User: Which surface of the target does this minibinder cover? The target is a DUF397 domain-containing protein from Actinomycetes.

Target: MAREELTRLTGNGSGECGEEDCPNVYRTTSGSLIVQGDVSRAFTPPTGEGLVEIPEEVLREAVRALGW

Starting binder: SLPPRVILMISPDGKEVTARITYPSKRIARGSRRLGEKFLRRAMKEHPVEADASIMPDGKTLAVRIKGESPQMNMKIAMILILDVVDWAKENN

The predicted pose of the binder on its target:
Amino acid sequence: MAREELTRLTGNGSGECGEEDCPNVYRTTSGSLIVQGDVSRAFTPPTGEGLVEIPEEVLREAVRALGW
Amino acid sequence: SLPPRVILMISPDGKEVTARITYPSKRIARGSRRLGEKFLRRAMKEHPVEADASIMPDGKTLAVRIKGESPQMNMKIAMILILDVVDWAKENN
């Protein structure tokens, strides 16, 4: 299971957190996106899935990096 | 006021993306839904996806669901939609 080639799209200055769990968006070599953020319990997701809360500012940074 | 809260849920195969955006008021959530629905209708004309937007029972949370065969396209549509509706909400709150 090799996901070692993630490209971080975010985290430039304004996304700094006070702890280790900084929200971020990464791109895989296949072009998929991985979203890292706080686990949310706003609703019960299907088994095996999780909810990720992400600041809109981090999403905006990712969209800009992708040229979207 | 506080920025809208954004929660993402992505199915394991990436073929379904759900976004929930919680706003400070029911008025803003309803306006955001209208904008989101317009965006999704255009996206469905241009891409092979099924999508919808609705207001959750709390009246303040916009729920968007996007289903398609391309995980990358689903995420692109979701992320652009989220930013559009959040920008609108910030300007109209």

Reply: It covers a strand, a helix and nearby loops. The binder's first strand pairs with target Val52 and Ile54, its second helix lies against target Leu59 and Val63, and its sheet meets the target loop spanning Phe43 to Glu49. All structures and outcomes here come from computational predictions of the interface, not measurements.

User: How would you characterise editing binder arginine 20 to leucine?

Reply: Highly favourable for predicted binding. Both side chains reach from the second strand to target Phe43, but leucine probably suits that aromatic ring better because it brings no charge. This design becomes the parent sequence, on which edits build.

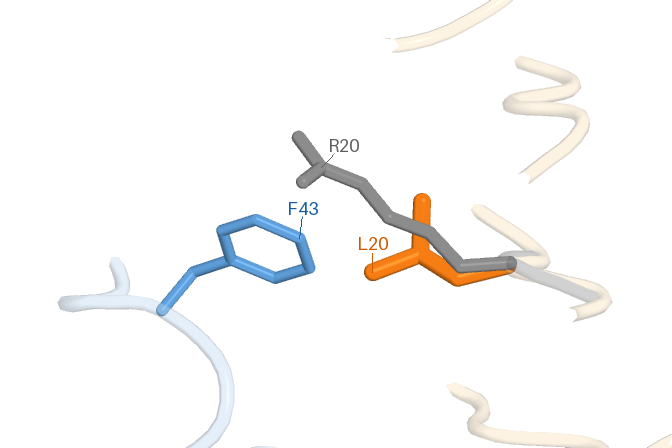
Arginine 20 to leucine beside target Phe43, with the old side chain gray, the new orange and target residues blue. The close-ups each come from a single predicted structure, whose polar contacts are dashed; the text counts only contacts that most of the models share.

User: Do valine 6 to isoleucine, isoleucine 7 to glutamate and glutamine 72 to leucine make a stronger or weaker binder?

Reply: Neither; predicted binding is about equal, so the parent sequence stays. Binder Ile6 adds contact with target Glu56 and Leu59, and Glu7 hydrogen-bonds to target Ser40. Binder Leu72 reaches target Leu33 and Trp68 but gives up a hydrogen bond to target Ser30. Gains and losses may cancel.

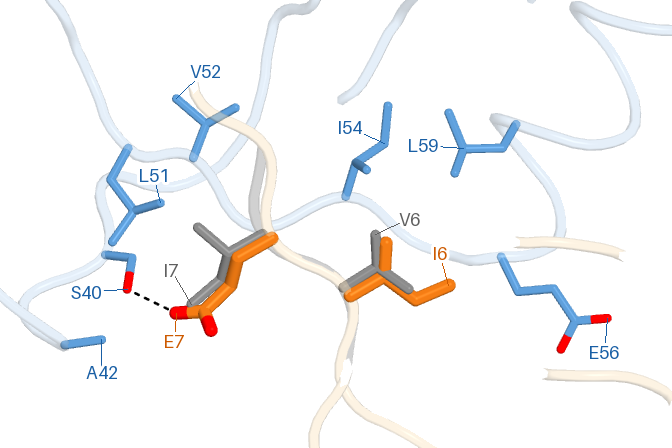
Isoleucine 7 to glutamate and valine 6 to isoleucine, near target Ser40, Glu56 and Leu59.

User: Does binding go down with aspartate 87 to phenylalanine?

Reply: Yes, predicted binding falls sharply. Binder Asp87 forms a salt bridge with target Arg60, which phenylalanine cannot make. That may be the cause, but the variant cannot be placed reliably.

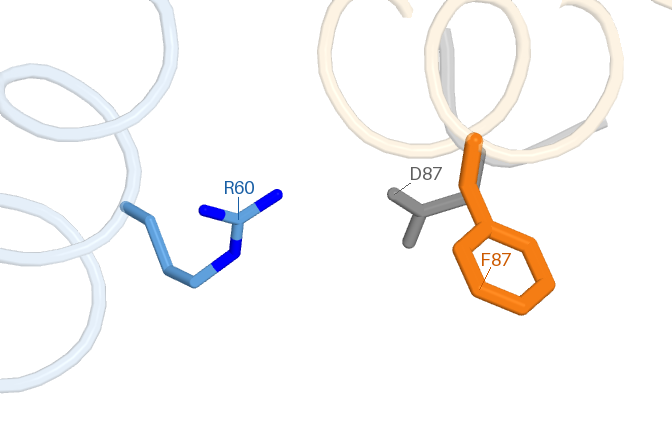
Aspartate 87 to phenylalanine, near target Arg60.

User: Which way does binding move with methionine 9 to alanine?

Reply: Downward, in the prediction. Binder Met9 rests against target Pro45, Pro46, Glu49 and Leu51. Alanine only grazes this loop and seems too short to fill it.

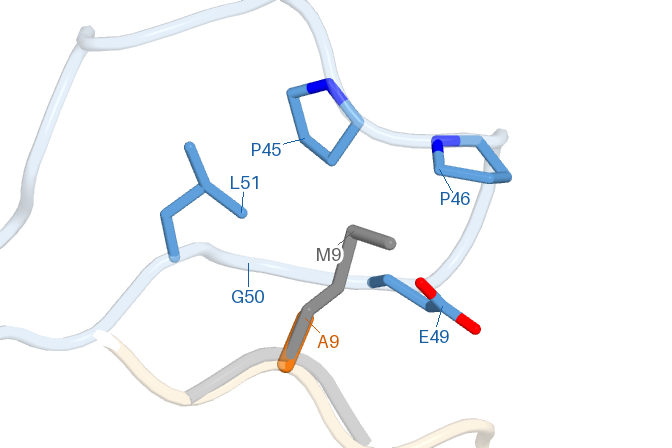
Methionine 9 to alanine, near target Pro45, Pro46 and Leu51.

User: What is the effect of serine 11 to lysine with proline 12 to asparagine?

Reply: Unfavourable: predicted binding suffers. Binder Lys11 takes over the proline's contact with target Glu49, while binder Met9 loses target Pro45 and Pro46. The pair may unsettle the binder's loop.

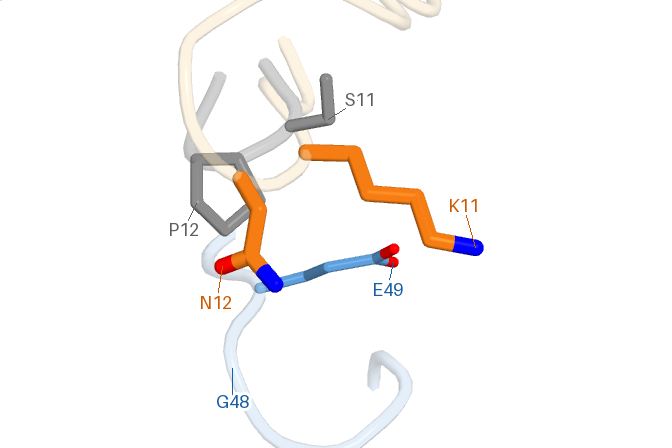
Serine 11 to lysine and proline 12 to asparagine, near target Gly48 and Glu49.

User: Is the lysine 76 to glutamine design stronger or weaker?

Reply: Neither; it is predicted to bind much like the parent sequence, which stays. Both side chains lie against target Trp68, suggesting that the charge matters little.

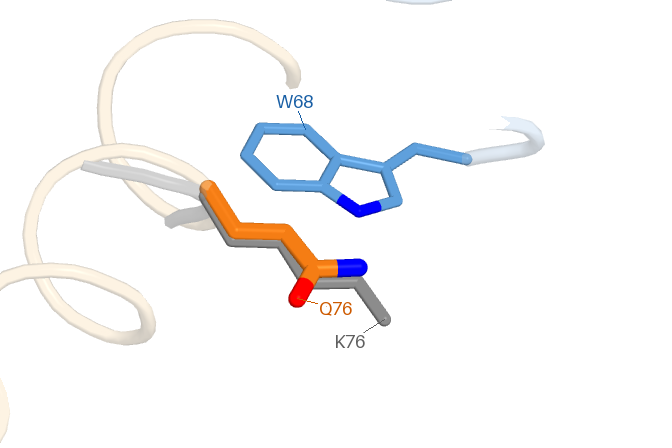
Lysine 76 to glutamine, beside target Trp68.

User: Does binding drop with serine 11 to tyrosine and lysine 90 to asparagine?

Reply: Yes, a large drop is predicted. Binder Lys90's salt bridge to target Glu56 is removed, and tyrosine might crowd the loop around target Glu49. With no dependable model of the complex, neither explanation is certain.

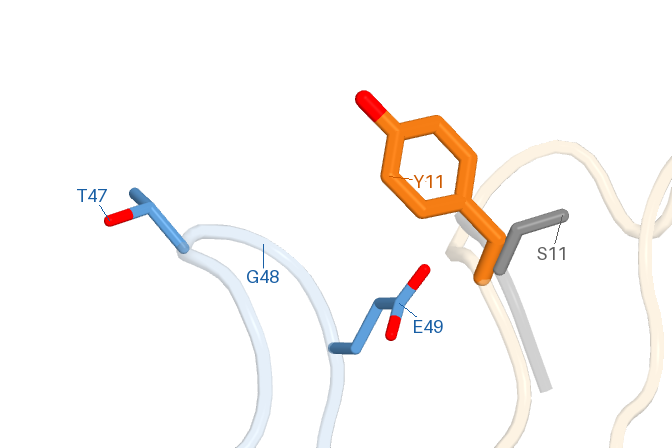
Serine 11 to tyrosine, near target Thr47, Gly48 and Glu49.

User: Where does binding go with methionine 75 to phenylalanine, leucine 83 to isoleucine and aspartate 87 to glycine?

Reply: Steeply downward, as computed, and the binder's placement is uncertain. The original side chains meet target Leu33, Leu59, Val63 and Arg60. Glycine removes the salt bridge and may loosen the helix, though all three edits could contribute.

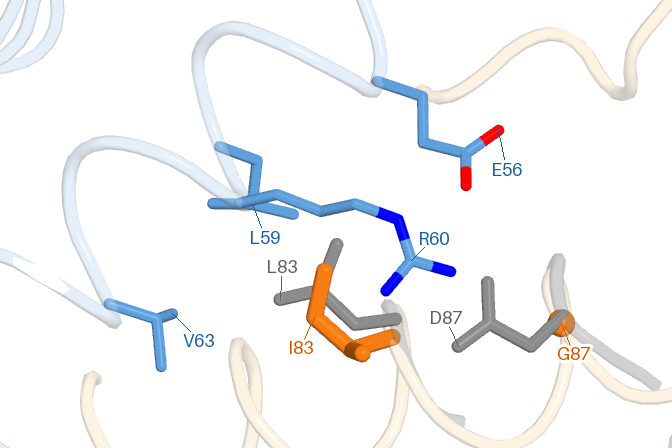
Leucine 83 to isoleucine and aspartate 87 to glycine, near target Leu59, Arg60 and Val63.

User: How would you characterise glutamate 16 to arginine with leucine 20 to phenylalanine?

Reply: Favourable: predicted binding improves. Binder Glu16 has no steady partner, whereas Arg16 forms a salt bridge with target Glu49. Binder Phe20 keeps the contact with target Phe43, now between two rings. Either could help, and both enter the parent sequence.

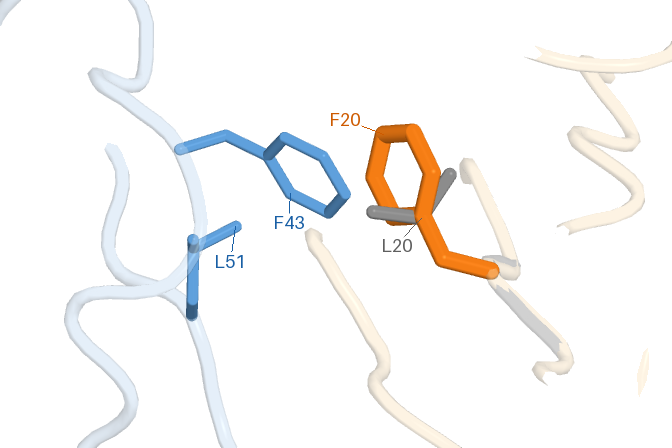
Leucine 20 to phenylalanine, near target Phe43 and Leu51.

User: Is the binder stronger or weaker with methionine 9 to isoleucine and isoleucine 10 to valine?

Reply: Much weaker by prediction, with no trustworthy bound arrangement. Branched isoleucine may fit the target's Pro45 and Pro46 less well than flexible methionine. Binder Ile10 only brushes the target, so shortening it might instead affect the binder's fold.

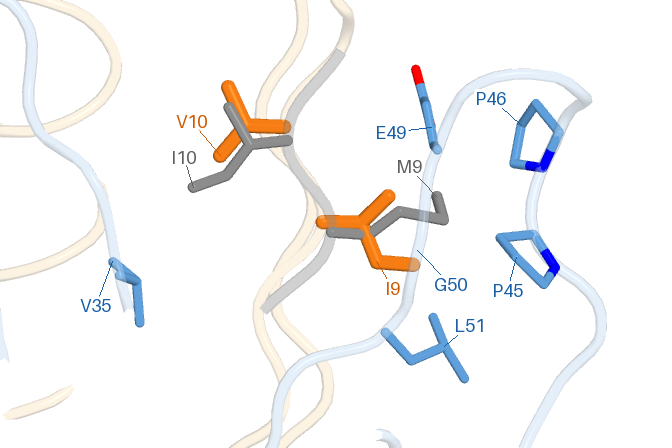
Methionine 9 to isoleucine and isoleucine 10 to valine, near target Val35, Pro45 and Pro46.

User: Does phenylalanine 20 to glutamine lower binding?

Reply: Yes, modelled binding falls a long way. Glutamine still touches target Phe43, but binder Met56 no longer does. A polar amide probably suits this hydrophobic cluster poorly, as the starting arginine seems to.

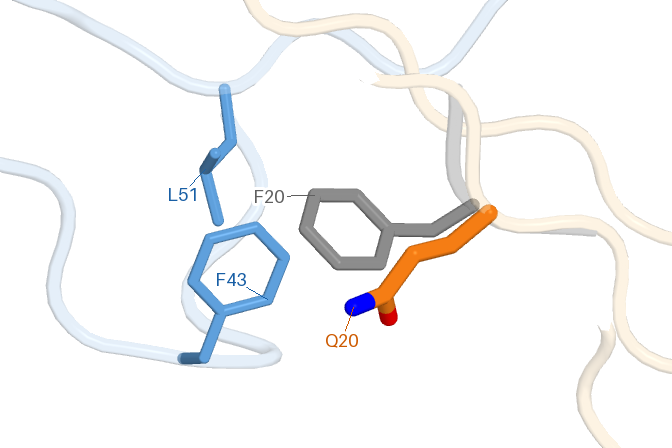
Phenylalanine 20 to glutamine, near target Phe43 and Leu51.

User: Which way does binding move with valine 6 to isoleucine, isoleucine 7 to glutamate and glutamine 72 to methionine?

Reply: It is predicted to stay roughly flat. Binder Ile6 again reaches target Glu56 and Leu59, and Glu7 bonds to target Ser40 but loses target Leu51. Binder Met72 trades the hydrogen bond to target Ser30 for target Leu33 and Trp68. The parent sequence is unchanged.

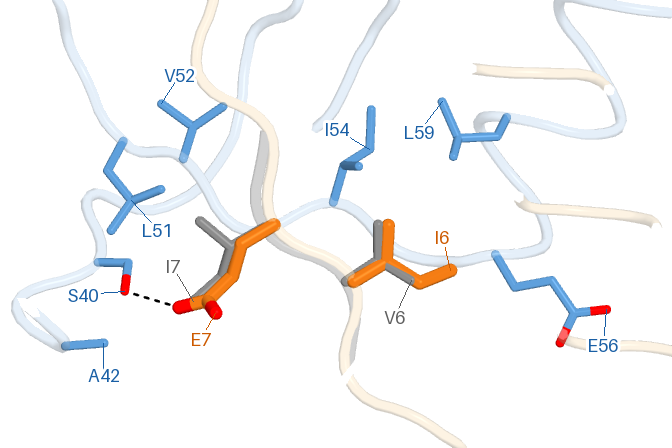
Isoleucine 7 to glutamate and valine 6 to isoleucine, near target Ser40, Leu51 and Leu59.

User: What is the effect of arginine 16 to leucine with methionine 79 to arginine?

Reply: Very unfavourable for predicted binding. Binder Met79 sits among target Leu33, Leu59, Val63 and Trp68, where a charge is probably costly, and Leu16 cannot form the salt bridge to target Glu49. No reliable complex emerges to show either effect.

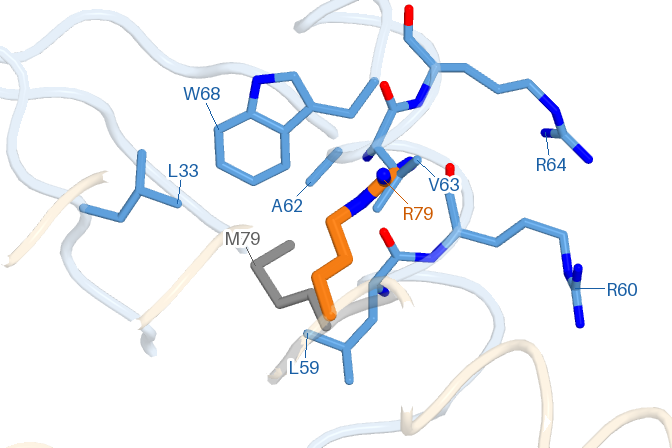
Methionine 79 to arginine, overlaid on the earlier design's pose, near target Leu33, Leu59, Val63 and Trp68.

User: Do leucine 8 to tyrosine and isoleucine 82 to methionine give a stronger or weaker binder?

Reply: A far weaker one, as modelled. Binder Tyr8 keeps its backbone pairing but shifts from target Val35 to Ile54 and Leu59, while binder Met82 hardly reaches target Leu59. Disturbed packing may outweigh new contacts elsewhere, including a salt bridge from binder Arg5 to target Asp38.

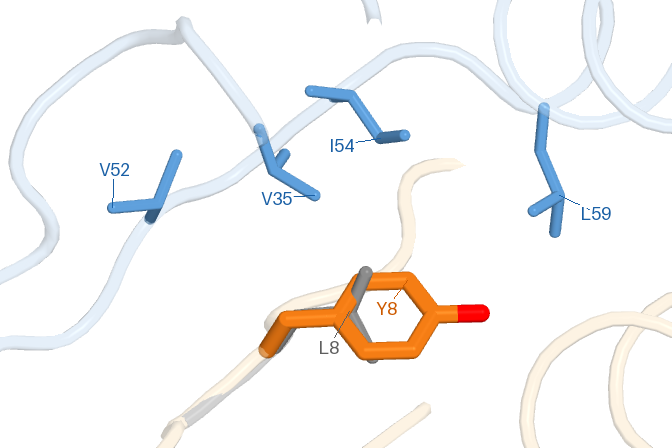
Leucine 8 to tyrosine, near target Val35, Ile54 and Leu59.

User: Does binding go down with valine 6 to leucine, arginine 16 to serine and phenylalanine 20 to tyrosine?

Reply: Yes, it is expected to. Binder Leu6 adds contact with target Glu56, but Ser16 loses the salt bridge to target Glu49. Binder Tyr20 stays on target Phe43, where its hydroxyl may also be a liability.

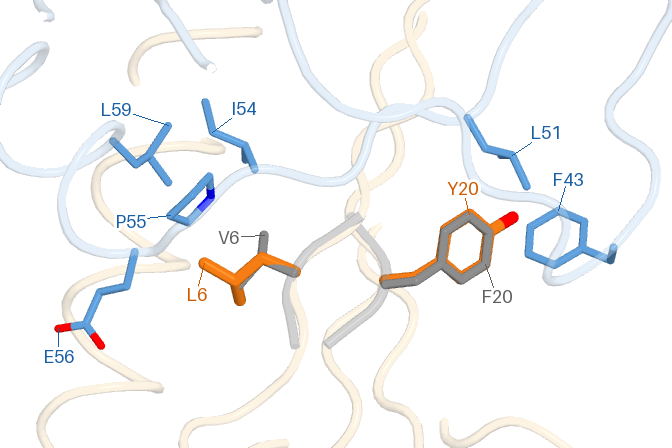
Valine 6 to leucine and phenylalanine 20 to tyrosine, near target Glu56 and Phe43.

User: Which direction does binding take with arginine 5 to glutamate and phenylalanine 20 to alanine?

Reply: Downward, by prediction. Binder Glu5 puts a like charge beside target Glu53 in place of a salt bridge. Alanine still touches target Phe43 but offers less surface. Both plausibly contribute.

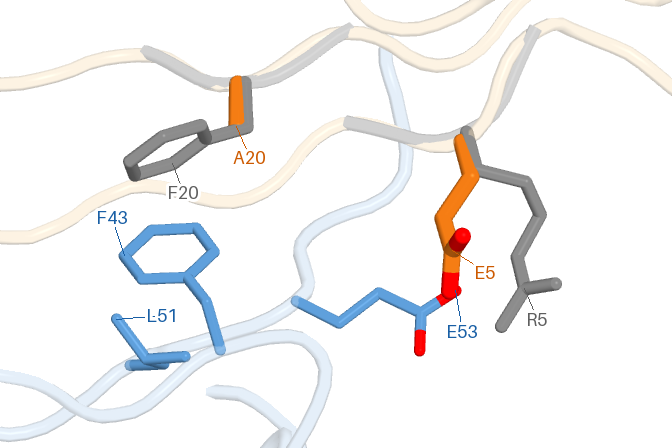
Phenylalanine 20 to alanine and arginine 5 to glutamate, near target Phe43 and Glu53.

User: How would you characterise isoleucine 7 to tyrosine, proline 71 to glutamine and glutamine 72 to methionine?

Reply: Favourable: computed binding improves, and all three join the parent sequence. Binder Tyr7 keeps isoleucine's contacts and adds target Ala42, Phe43 and Val52. Unlike proline, binder Gln71 hydrogen-bonds to the backbone of target Leu33, while binder Met72 adds target Arg27, Leu33 and Trp68. Broader coverage may explain the gain, but no edit can be credited alone.

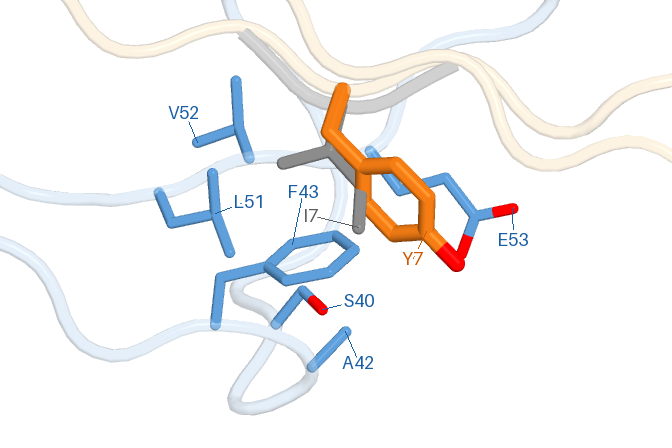
Isoleucine 7 to tyrosine, near target Ser40, Ala42, Phe43 and Leu51.

User: Which design is best overall?

Reply: That last one, predicted to bind far better than the start. It carries Tyr7, Arg16, Phe20, Gln71 and Met72: SLPPRVYLMISPDGKRVTAFITYPSKRIARGSRRLGEKFLRRAMKEHPVEADASIMPDGKTLAVRIKGESQMMNMKIAMILILDVVDWAKENN

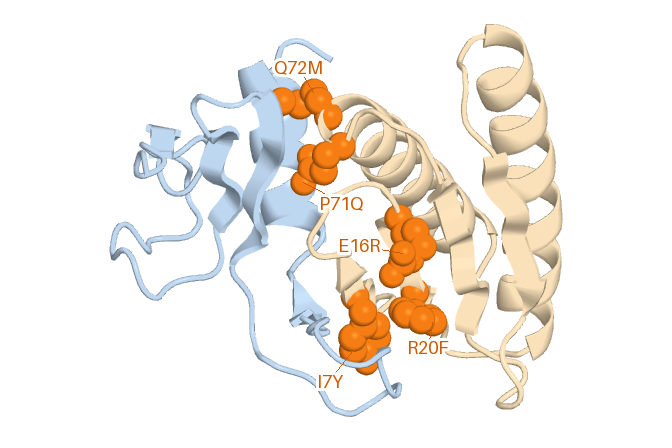
The final complex, with the target pale blue, the binder pale orange and side chains that differ from the start as orange spheres.

User: What does this target want from a binder?

Reply: The predictions favour a strand paired through binder positions 6 and 8, with methionine at 9 against the target's prolines and a large nonpolar side chain at 20 against target Phe43. The best design keeps binder Leu8, Met79, Ile82 and Leu83 around target Leu59, and extends its coverage with Tyr7, Gln71 and Met72 as a group. Complementary charges surround these contacts: binder Arg5, Arg16, Asp87 and Lys90 meet target Glu53, Glu49, Arg60 and Glu56, respectively.

Single edits argue against a polar residue at binder position 20, alanine at 9 and phenylalanine at 87. Less directly, predictions for combined edits discourage a charge at 79, extra bulk at 8 and breaking the other salt bridges.